# Reshaping a nanobody against a YopX domain protein

The surface that this nanobody covered on its target, a YopX protein domain-containing protein, was a patchwork of strands, loops and a short helical stretch, with charged and hydrophobic side chains intermingled.

Target sequence: MMRTFEFRAWDKRKHTYRTADTLFDSVFITPRGKVRVLEDGDIDTDDLSDMIDIETYTGIRDSSEKKKKIFEGDIVHFKSEMISGLGIVKWNEKTGAWEIDDIRPRTKKRGHRIYPFYPEAAYRVDGNVHENPELLEAKK

Starting nanobody: QVQLVESGGGLVQPGRSLRLSCAASGYTSGYLDMAWYRQAPGKQRELVASINYNDRTYYADSVKGRFTISRDNGKNTVYLQMNSLKPEDTAVYYCNVSGRDYWGQGTQVTVSS

The predicted pose of the binder on its target:
Amino acid sequence: MMRTFEFRAWDKRKHTYRTADTLFDSVFITPRGKVRVLEDGDIDTDDLSDMIDIETYTGIRDSSEKKKKIFEGDIVHFKSEMISGLGIVKWNEKTGAWEIDDIRPRTKKRGHRIYPFYPEAAYRVDGNVHENPELLEAKK
Amino acid sequence: QVQLVESGGGLVQPGRSLRLSCAASGYTSGYLDMAWYRQAPGKQRELVASINYNDRTYYADSVKGRFTISRDNGKNTVYLQMNSLKPEDTAVYYCNVSGRDYWGQGTQVTVSS
């Protein structure tokens, strides 16, 4: 049984995702986690891990009609019968789990909240932190 | 609504240090992708350092080992600690939220004897 492994690659210098996956243009990760780029058939031998943010597919699709894949760095909202949330999808290295880090304004009654992925909740991808920073702005 | 305020620049001698600060307001999350750029007269603005929502950092080769980007825990304030300054580091320094075309006045850093 093989887990689905997918990722997307945000290029910090170009301010865009590198989406090409061809014989001539691609992004790949070595077994030791080094990030390499293939451009015009040429492999850049430098480790580009600092320049490229690798964002892993969580293995979870949202509840939209398109069933969007939920990646690390996505901004998602969710609702279940008991709880709702809005936050950034992150990997927690201490627990080994995907979490949703709440971005809603804190109040005296509501501190910083972190949610697991609930099996029964409906999720919707609103965007991601790179392309949609406006989703992180305080509302008027 | 959204504002970025850079501070901490100045005139220093080569080999000395400066610490730049950038306060971002108008955001509710402390997990922005933030970066420092610099622009010397007659040159293009260049990326110096960045820190992403997971606190992963990037440094341009010209500053690696000398500059350190950091932020307060979950706050939208980032810092650039600049050690071992060289005349080539002379520029106006800007902070930026990644992917946004918001540029303020910046803060001048001048390194000369």
């Amino acid at each position: 049984m093989m887990r689905t492994f997918e990722f997307r690659a945000w290029d910090k210098r170009k301010h865009t995702y590198r989406t090409a996956d061809t014989l001539f243009d691609s992004v790949f990760i070595t077994p030791r986690g080094k990030v390499r780029v293939l451009e015009d058939g040429d492999i850049d031998t430098d480790d580009l891990s600092d320049m490229i943010d690798i964002e892993t597919y969580t293995g979870i699709r949202d509840s939209s009609e398109k069933k969007k894949k939920i990646f690390e760095g996505d901004i998602v909202h969710f609702k279940s019968e008991m709880i709702s949330g809005l936050g950034i999808v992150k990997w927690n290295e201490k627990t080994g789990a995907w979490e949703i880090d709440d971005i809603r304004p804190r109040t005296k009654k509501r501190g910083h909240r972190i949610y697991p992925f609930y099996p029964e909740a409906a999720y919707r991808v609103d965007g991601n932190v790179h392309e949609n920073p406006e989703l992180l702005e305080a509302k008027k | 609504q959204v504002q970025l305020v850079e501070s901490g620049g100045g005139l220093v001698q080569p080999g000395r240090s400066l610490r730049l600060s950038c306060a971002a307001s108008g955001y509710t999350s402390g997990y922005l992708d933030m970066a420092w750029y610099r622009q010397a007269p007659g040159k293009q603005r260049e990326l110096v350092a960045s820190i992403n929502y997971n606190d992963r950092t990037y440094y341009a080769d010209s500053v690696k080992g000398r500059f350190t980007i950091s932020r307060d825990n979950g706050k939208n304030t980032v810092y650039l600690q600049m050690n071992s300054l060289k005349p080539e580091d002379t520029a106006v320094y800007y902070c930026n939220v990644s992917g946004r075309d918001y540029w303020g006045q910046g803060t001048q850093v001048t390194v000369s004897s």

Every structure and outcome here came from a computer model of the interface, and none was measured. Residues are numbered sequentially along each chain, without an antibody numbering scheme. Each round tested one substitution against the template, the best design up to that point.

## N to H at position 52

We begin in the binder's CDR2, where N52 hydrogen-bonded to and packed against target D53. Histidine here was expected to reduce affinity sharply. The model could not place the variant with confidence, so we can only guess that the ring fitted poorly where a compact amide had served.

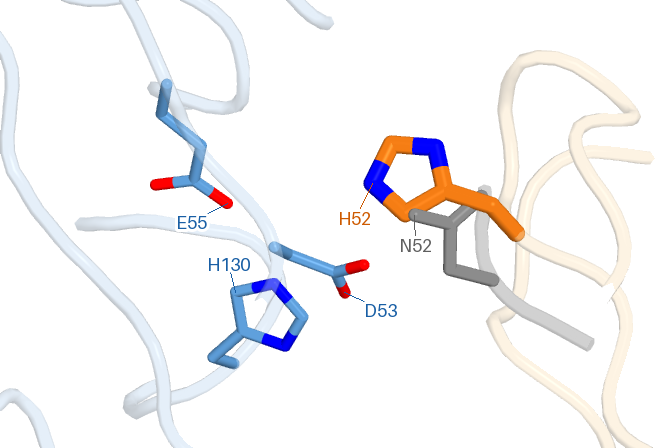
N to H at position 52 near target D53, E55 and H130, with the old side chain gray, the new one orange and target residues blue. Dashes in these pictures mark polar contacts in a single prediction; the text goes by what most predictions agree on, which may be fewer bonds.

## D to Q at position 33

In CDR1, D33 formed a hydrogen bond with target H130. With glutamine, expected affinity fell. Again no reliable pose emerged, though a longer, neutral side chain may have been a poorer partner for the histidine.

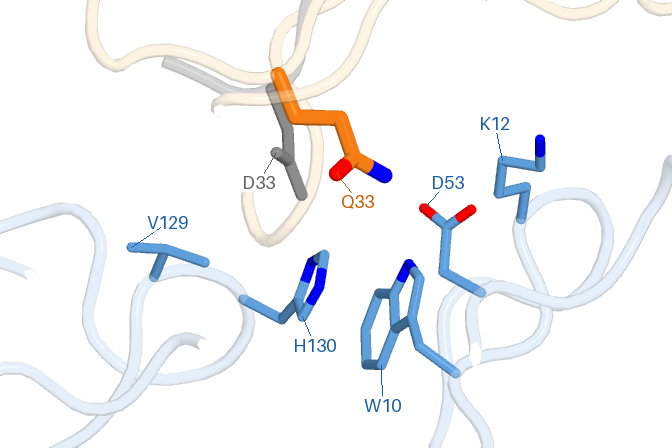
D to Q at position 33, with target W10, V129 and H130.

## Y to H at position 53

The binder's Y53, in CDR2, lay against target G73, I88, V129 and H130. The prediction for histidine was a large loss of affinity. Its pose was too uncertain to read, but a smaller, more polar ring would plausibly cover this partly hydrophobic patch less well.

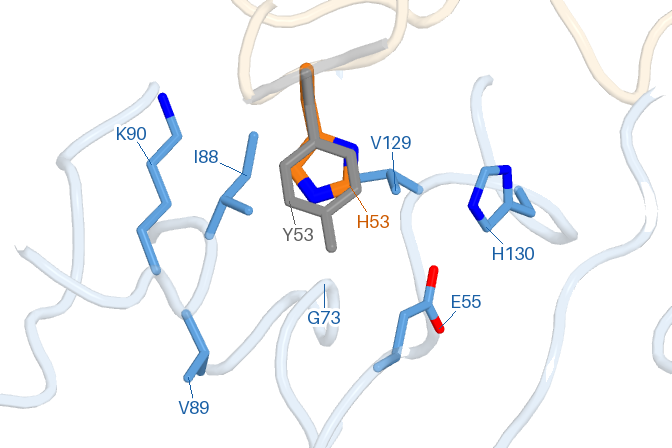
Y to H at position 53, with target G73, I88, V129 and H130.

## N to R at position 54

Next door, N54 hydrogen-bonded to target E72. Arginine was expected to enhance affinity, and it entered the template. It packed on E72 and formed salt bridges with both E72 and target D53, suggesting that a long, positive side chain suited this acidic spot.

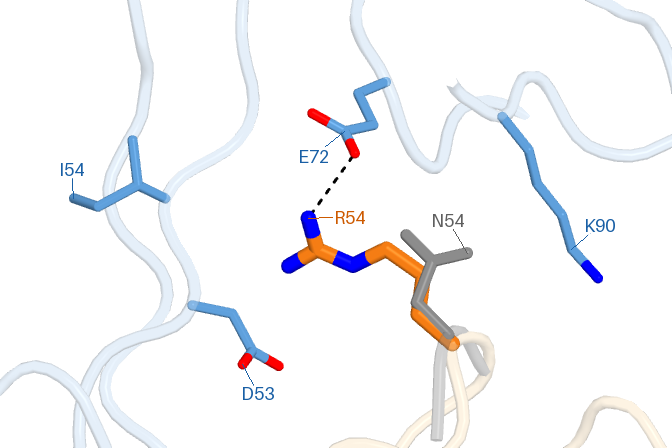
N to R at position 54, with target D53 and E72.

## S to T at position 98

In CDR3, S98 hydrogen-bonded through its backbone to target H15, also bonded to the backbone of V129, and packed on P133. Threonine lowered the expected affinity. It only grazed target H15, H130 and P133, perhaps because its extra methyl group prevented the close approach that serine allowed.

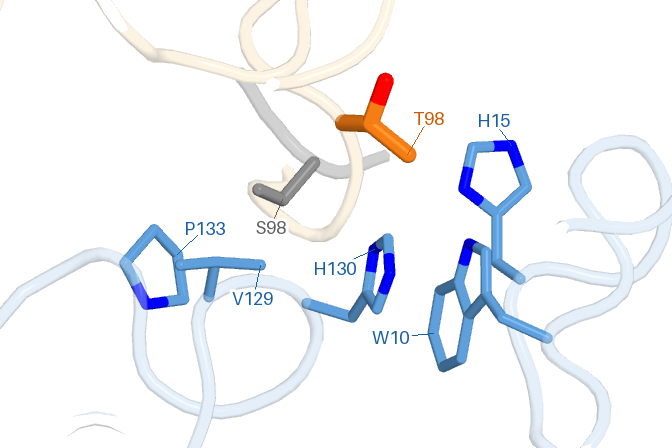
S to T at position 98, with target H15, V129, H130 and P133.

## Y to F at position 53

In the current template, Y53 supplemented its packing with hydrogen bonds to target E55 and the backbone of G73. Phenylalanine was expected to reduce affinity. The ring kept its packing partners and added target E72 and K90, but those hydrogen bonds were gone. Taken with the histidine result, this suggested that the site favored both a large ring and its hydroxyl.

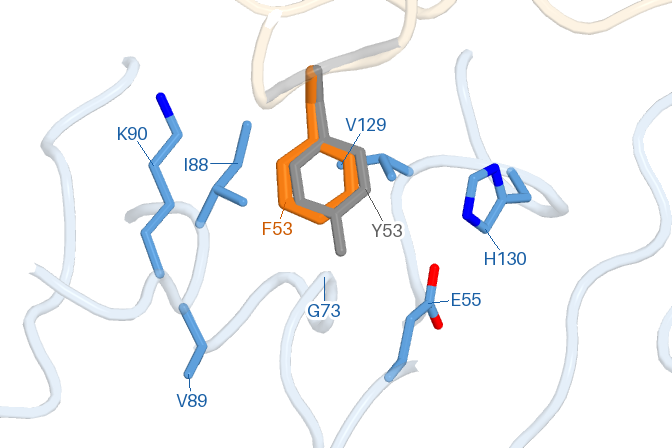
Y to F at position 53, with target E55, G73, I88, K90, V129 and H130.

## R to S at position 56

R56, in CDR2, reached out to hydrogen-bond with the backbone of target S49. Predicted affinity rose with serine, and this variant became the template. S56 hydrogen-bonded to target K12 and D53, while the backbone of binder T57 gained a bond to K12. Nearby packing shifted, with both gains and losses. A short, neutral side chain probably sat more comfortably beside the lysine than another positive charge had.

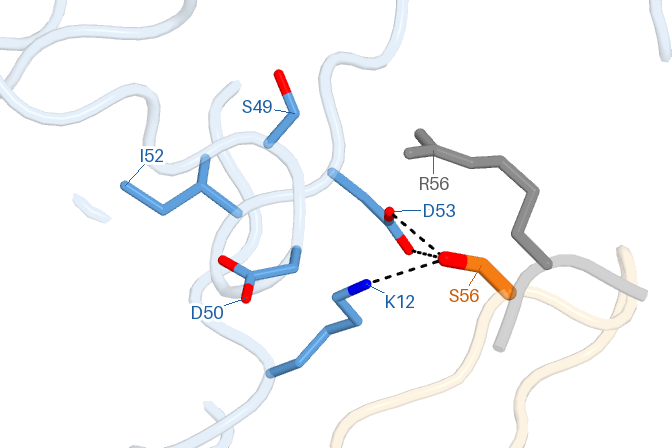
R to S at position 56, with target K12, S49 and D53.

## D to L at position 33

By now D33 both hydrogen-bonded to and packed on target H130. Leucine brought a steep drop in expected affinity. It packed on target V129 instead, and binder Y53 also lost its hold on H130. New polar contacts with target R13 did not compensate, pointing to the importance of engaging H130.

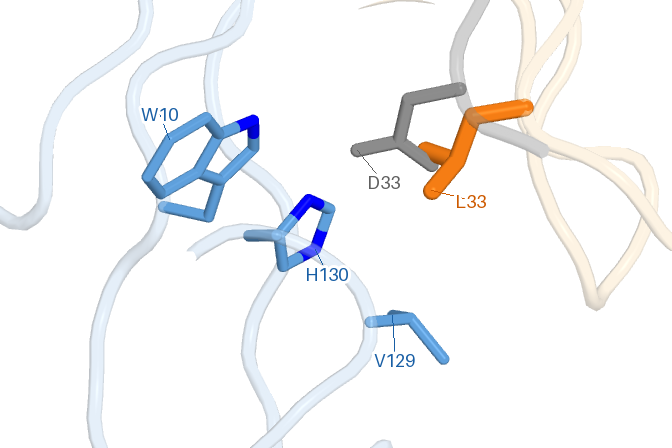
D to L at position 33, with target W10, V129 and H130.

## Y to D at position 27

Y27, in CDR1, rested against target L136 and E137. Aspartate was expected to reduce affinity severely. It touched target P105 instead, and the backbone hydrogen bonds from binder G26 to target A138 and from binder T28 to target L136 disappeared. The ring had probably steadied this stretch, whereas a carboxylate was ill suited to a leucine and a glutamate.

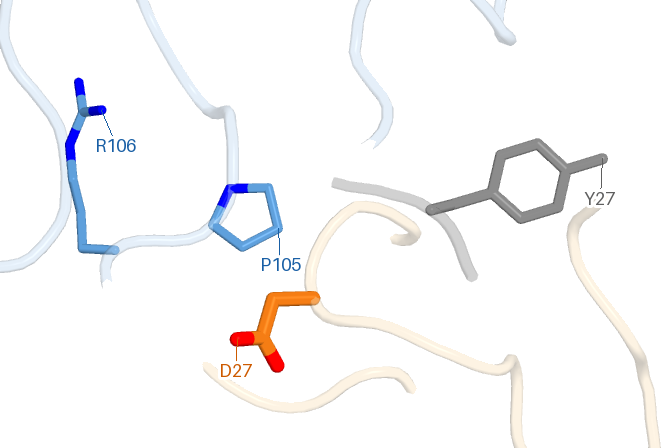
Y to D at position 27, with target P105 and R106 and the old binder laid onto the new pose.

## D to S at position 33

We return to D33 and its bond with target H130. Serine was predicted to weaken binding, having no more than a glancing contact with H130 in the model. Since longer, hydrophobic and shorter replacements had all fallen behind, aspartate's combination of reach and charge seemed to matter.

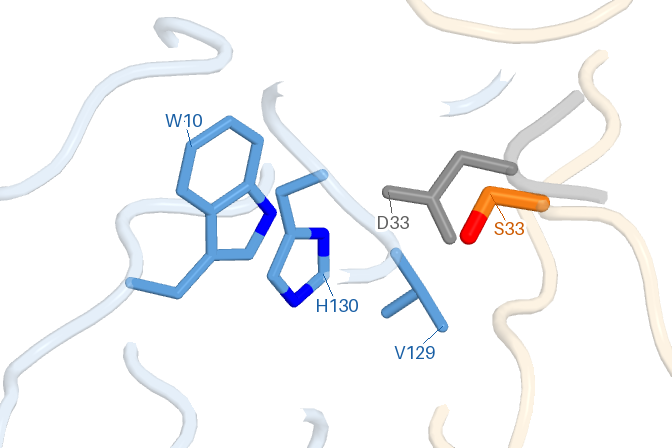
D to S at position 33, with target W10, V129 and H130.

## S to G at position 50

S50, in CDR2, only brushed target K12 and H15. Glycine was expected to reduce affinity by a wide margin. It made no lasting target contact, and binder D33 lost its packing on H130 and sat close to the like-charged target D53. Serine's own contacts hardly explained so large an effect; it may have supported the loop's shape.

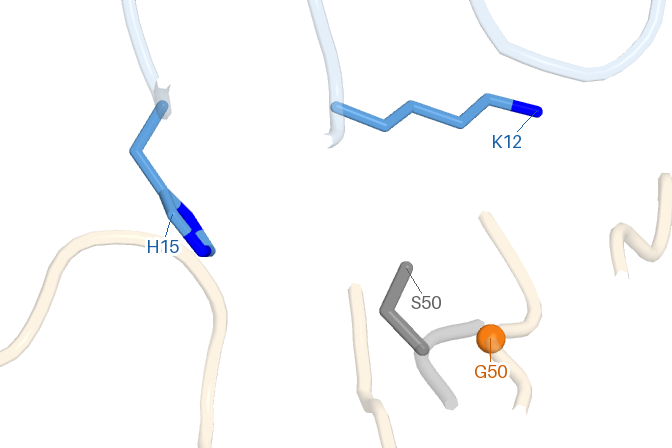
S to G at position 50, with target K12 and H15.

## Y to I at position 31

In CDR1, Y31 packed on target I88, K90, D101 and I103 and hydrogen-bonded to D101. Expected affinity declined with isoleucine. Of those partners only I88 remained, and binder R54 and S56 loosened their grip on target D53. The branched side chain apparently lacked the reach and polar tip to span this mixed surface.

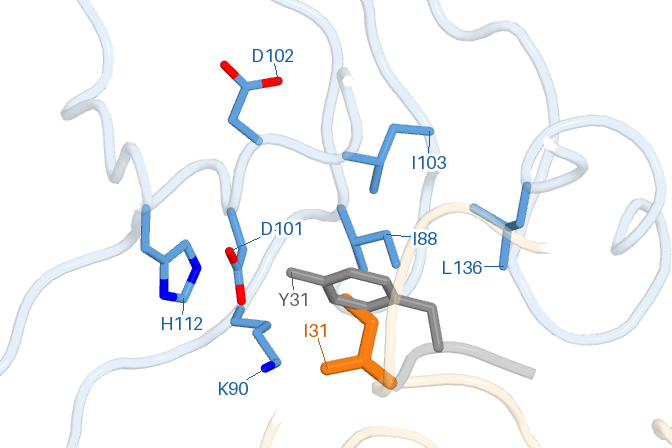
Y to I at position 31, with target I88, K90, D101 and I103.

## S to A at position 56

S56 was hydrogen-bonded to target K12 and D53. The model expected alanine to reduce affinity. It scarcely touched K12, and the backbone bond from binder T57 vanished too. Small size alone therefore seemed insufficient, and serine's advantage likely depended on its hydroxyl.

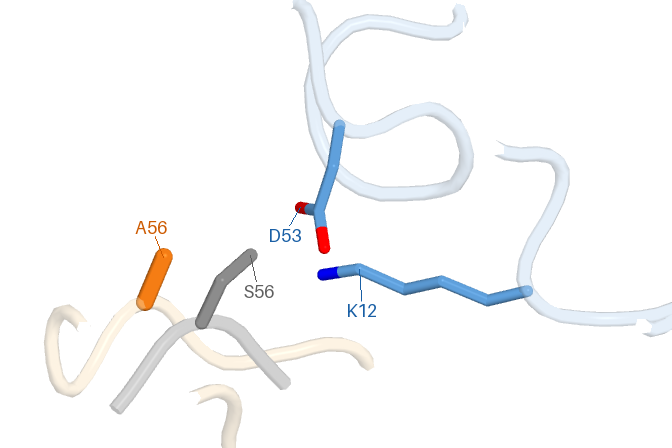
S to A at position 56, with target K12 and D53.

## G to N at position 99

G99, in CDR3, made only faint contact with target P133. Asparagine was expected to enhance affinity and was carried into the template. The new side chain packed on target H15, probably adding contact surface that glycine could not offer.

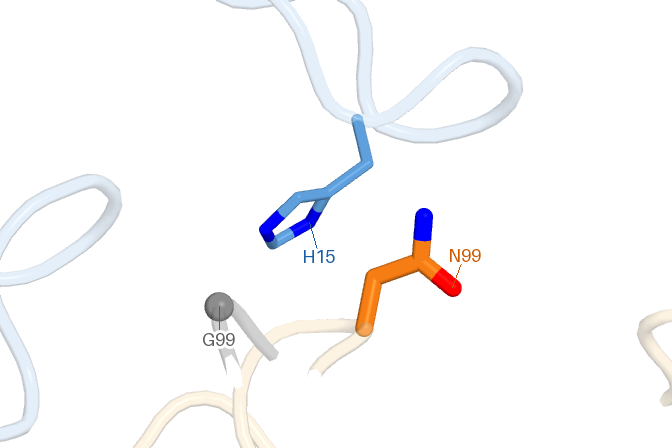
G to N at position 99, with target H15 and the old binder laid onto the new pose.

## R to S at position 100

R100, also in CDR3, packed on target P133 and formed a salt bridge with E137. Serine left the expected affinity essentially unchanged, and the template kept arginine. The salt bridge was lost and CDR3 packing thinned, but binder N99 gained a hydrogen bond to the backbone of target H130. Either that compensated, or the bridge had contributed little.

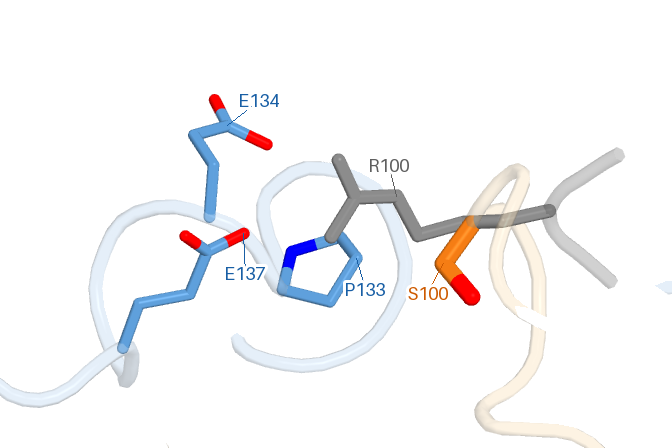
R to S at position 100, with target P133, E134 and E137.

## What this target wants from a binder

The best design carried N to R at position 54, R to S at position 56 and G to N at position 99. Its interface was modelled with confidence, and its predicted affinity was far above the starting nanobody's.

Final nanobody: QVQLVESGGGLVQPGRSLRLSCAASGYTSGYLDMAWYRQAPGKQRELVASINYRDSTYYADSVKGRFTISRDNGKNTVYLQMNSLKPEDTAVYYCNVSNRDYWGQGTQVTVSS

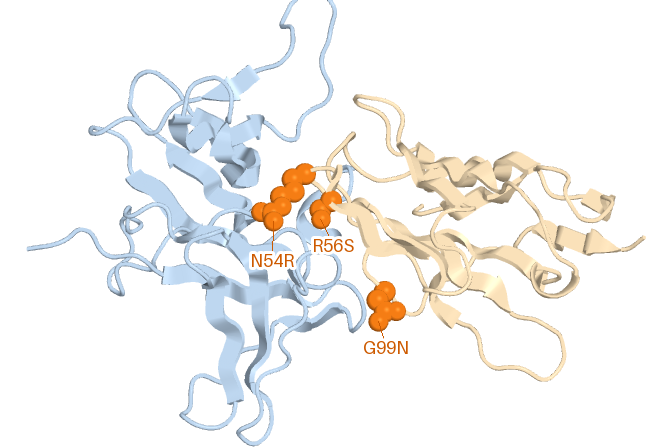
The whole final complex, with the target pale blue, the binder pale orange and side chains that differ from the start as orange spheres.

The predictions favored tyrosines at binder positions 27, 31 and 53: the first against target L136 and E137, the others spreading over the surface around I88 while hydrogen-bonding to D101 and E55, respectively. They also favored closely matched polar partners, with aspartate at 33 for target H130, asparagine at 52 for D53, arginine at 54 for D53 and E72, and serine at 56 for K12 and D53. Serines at 50 and 98 were worth keeping, asparagine at 99 added packing on target H15, and position 100 tolerated either arginine or serine.

They argued against shrinking the tyrosines, removing the hydroxyls at 50, 53 or 56, adding bulk at 52 or 98, and replacing the aspartate that faced target H130.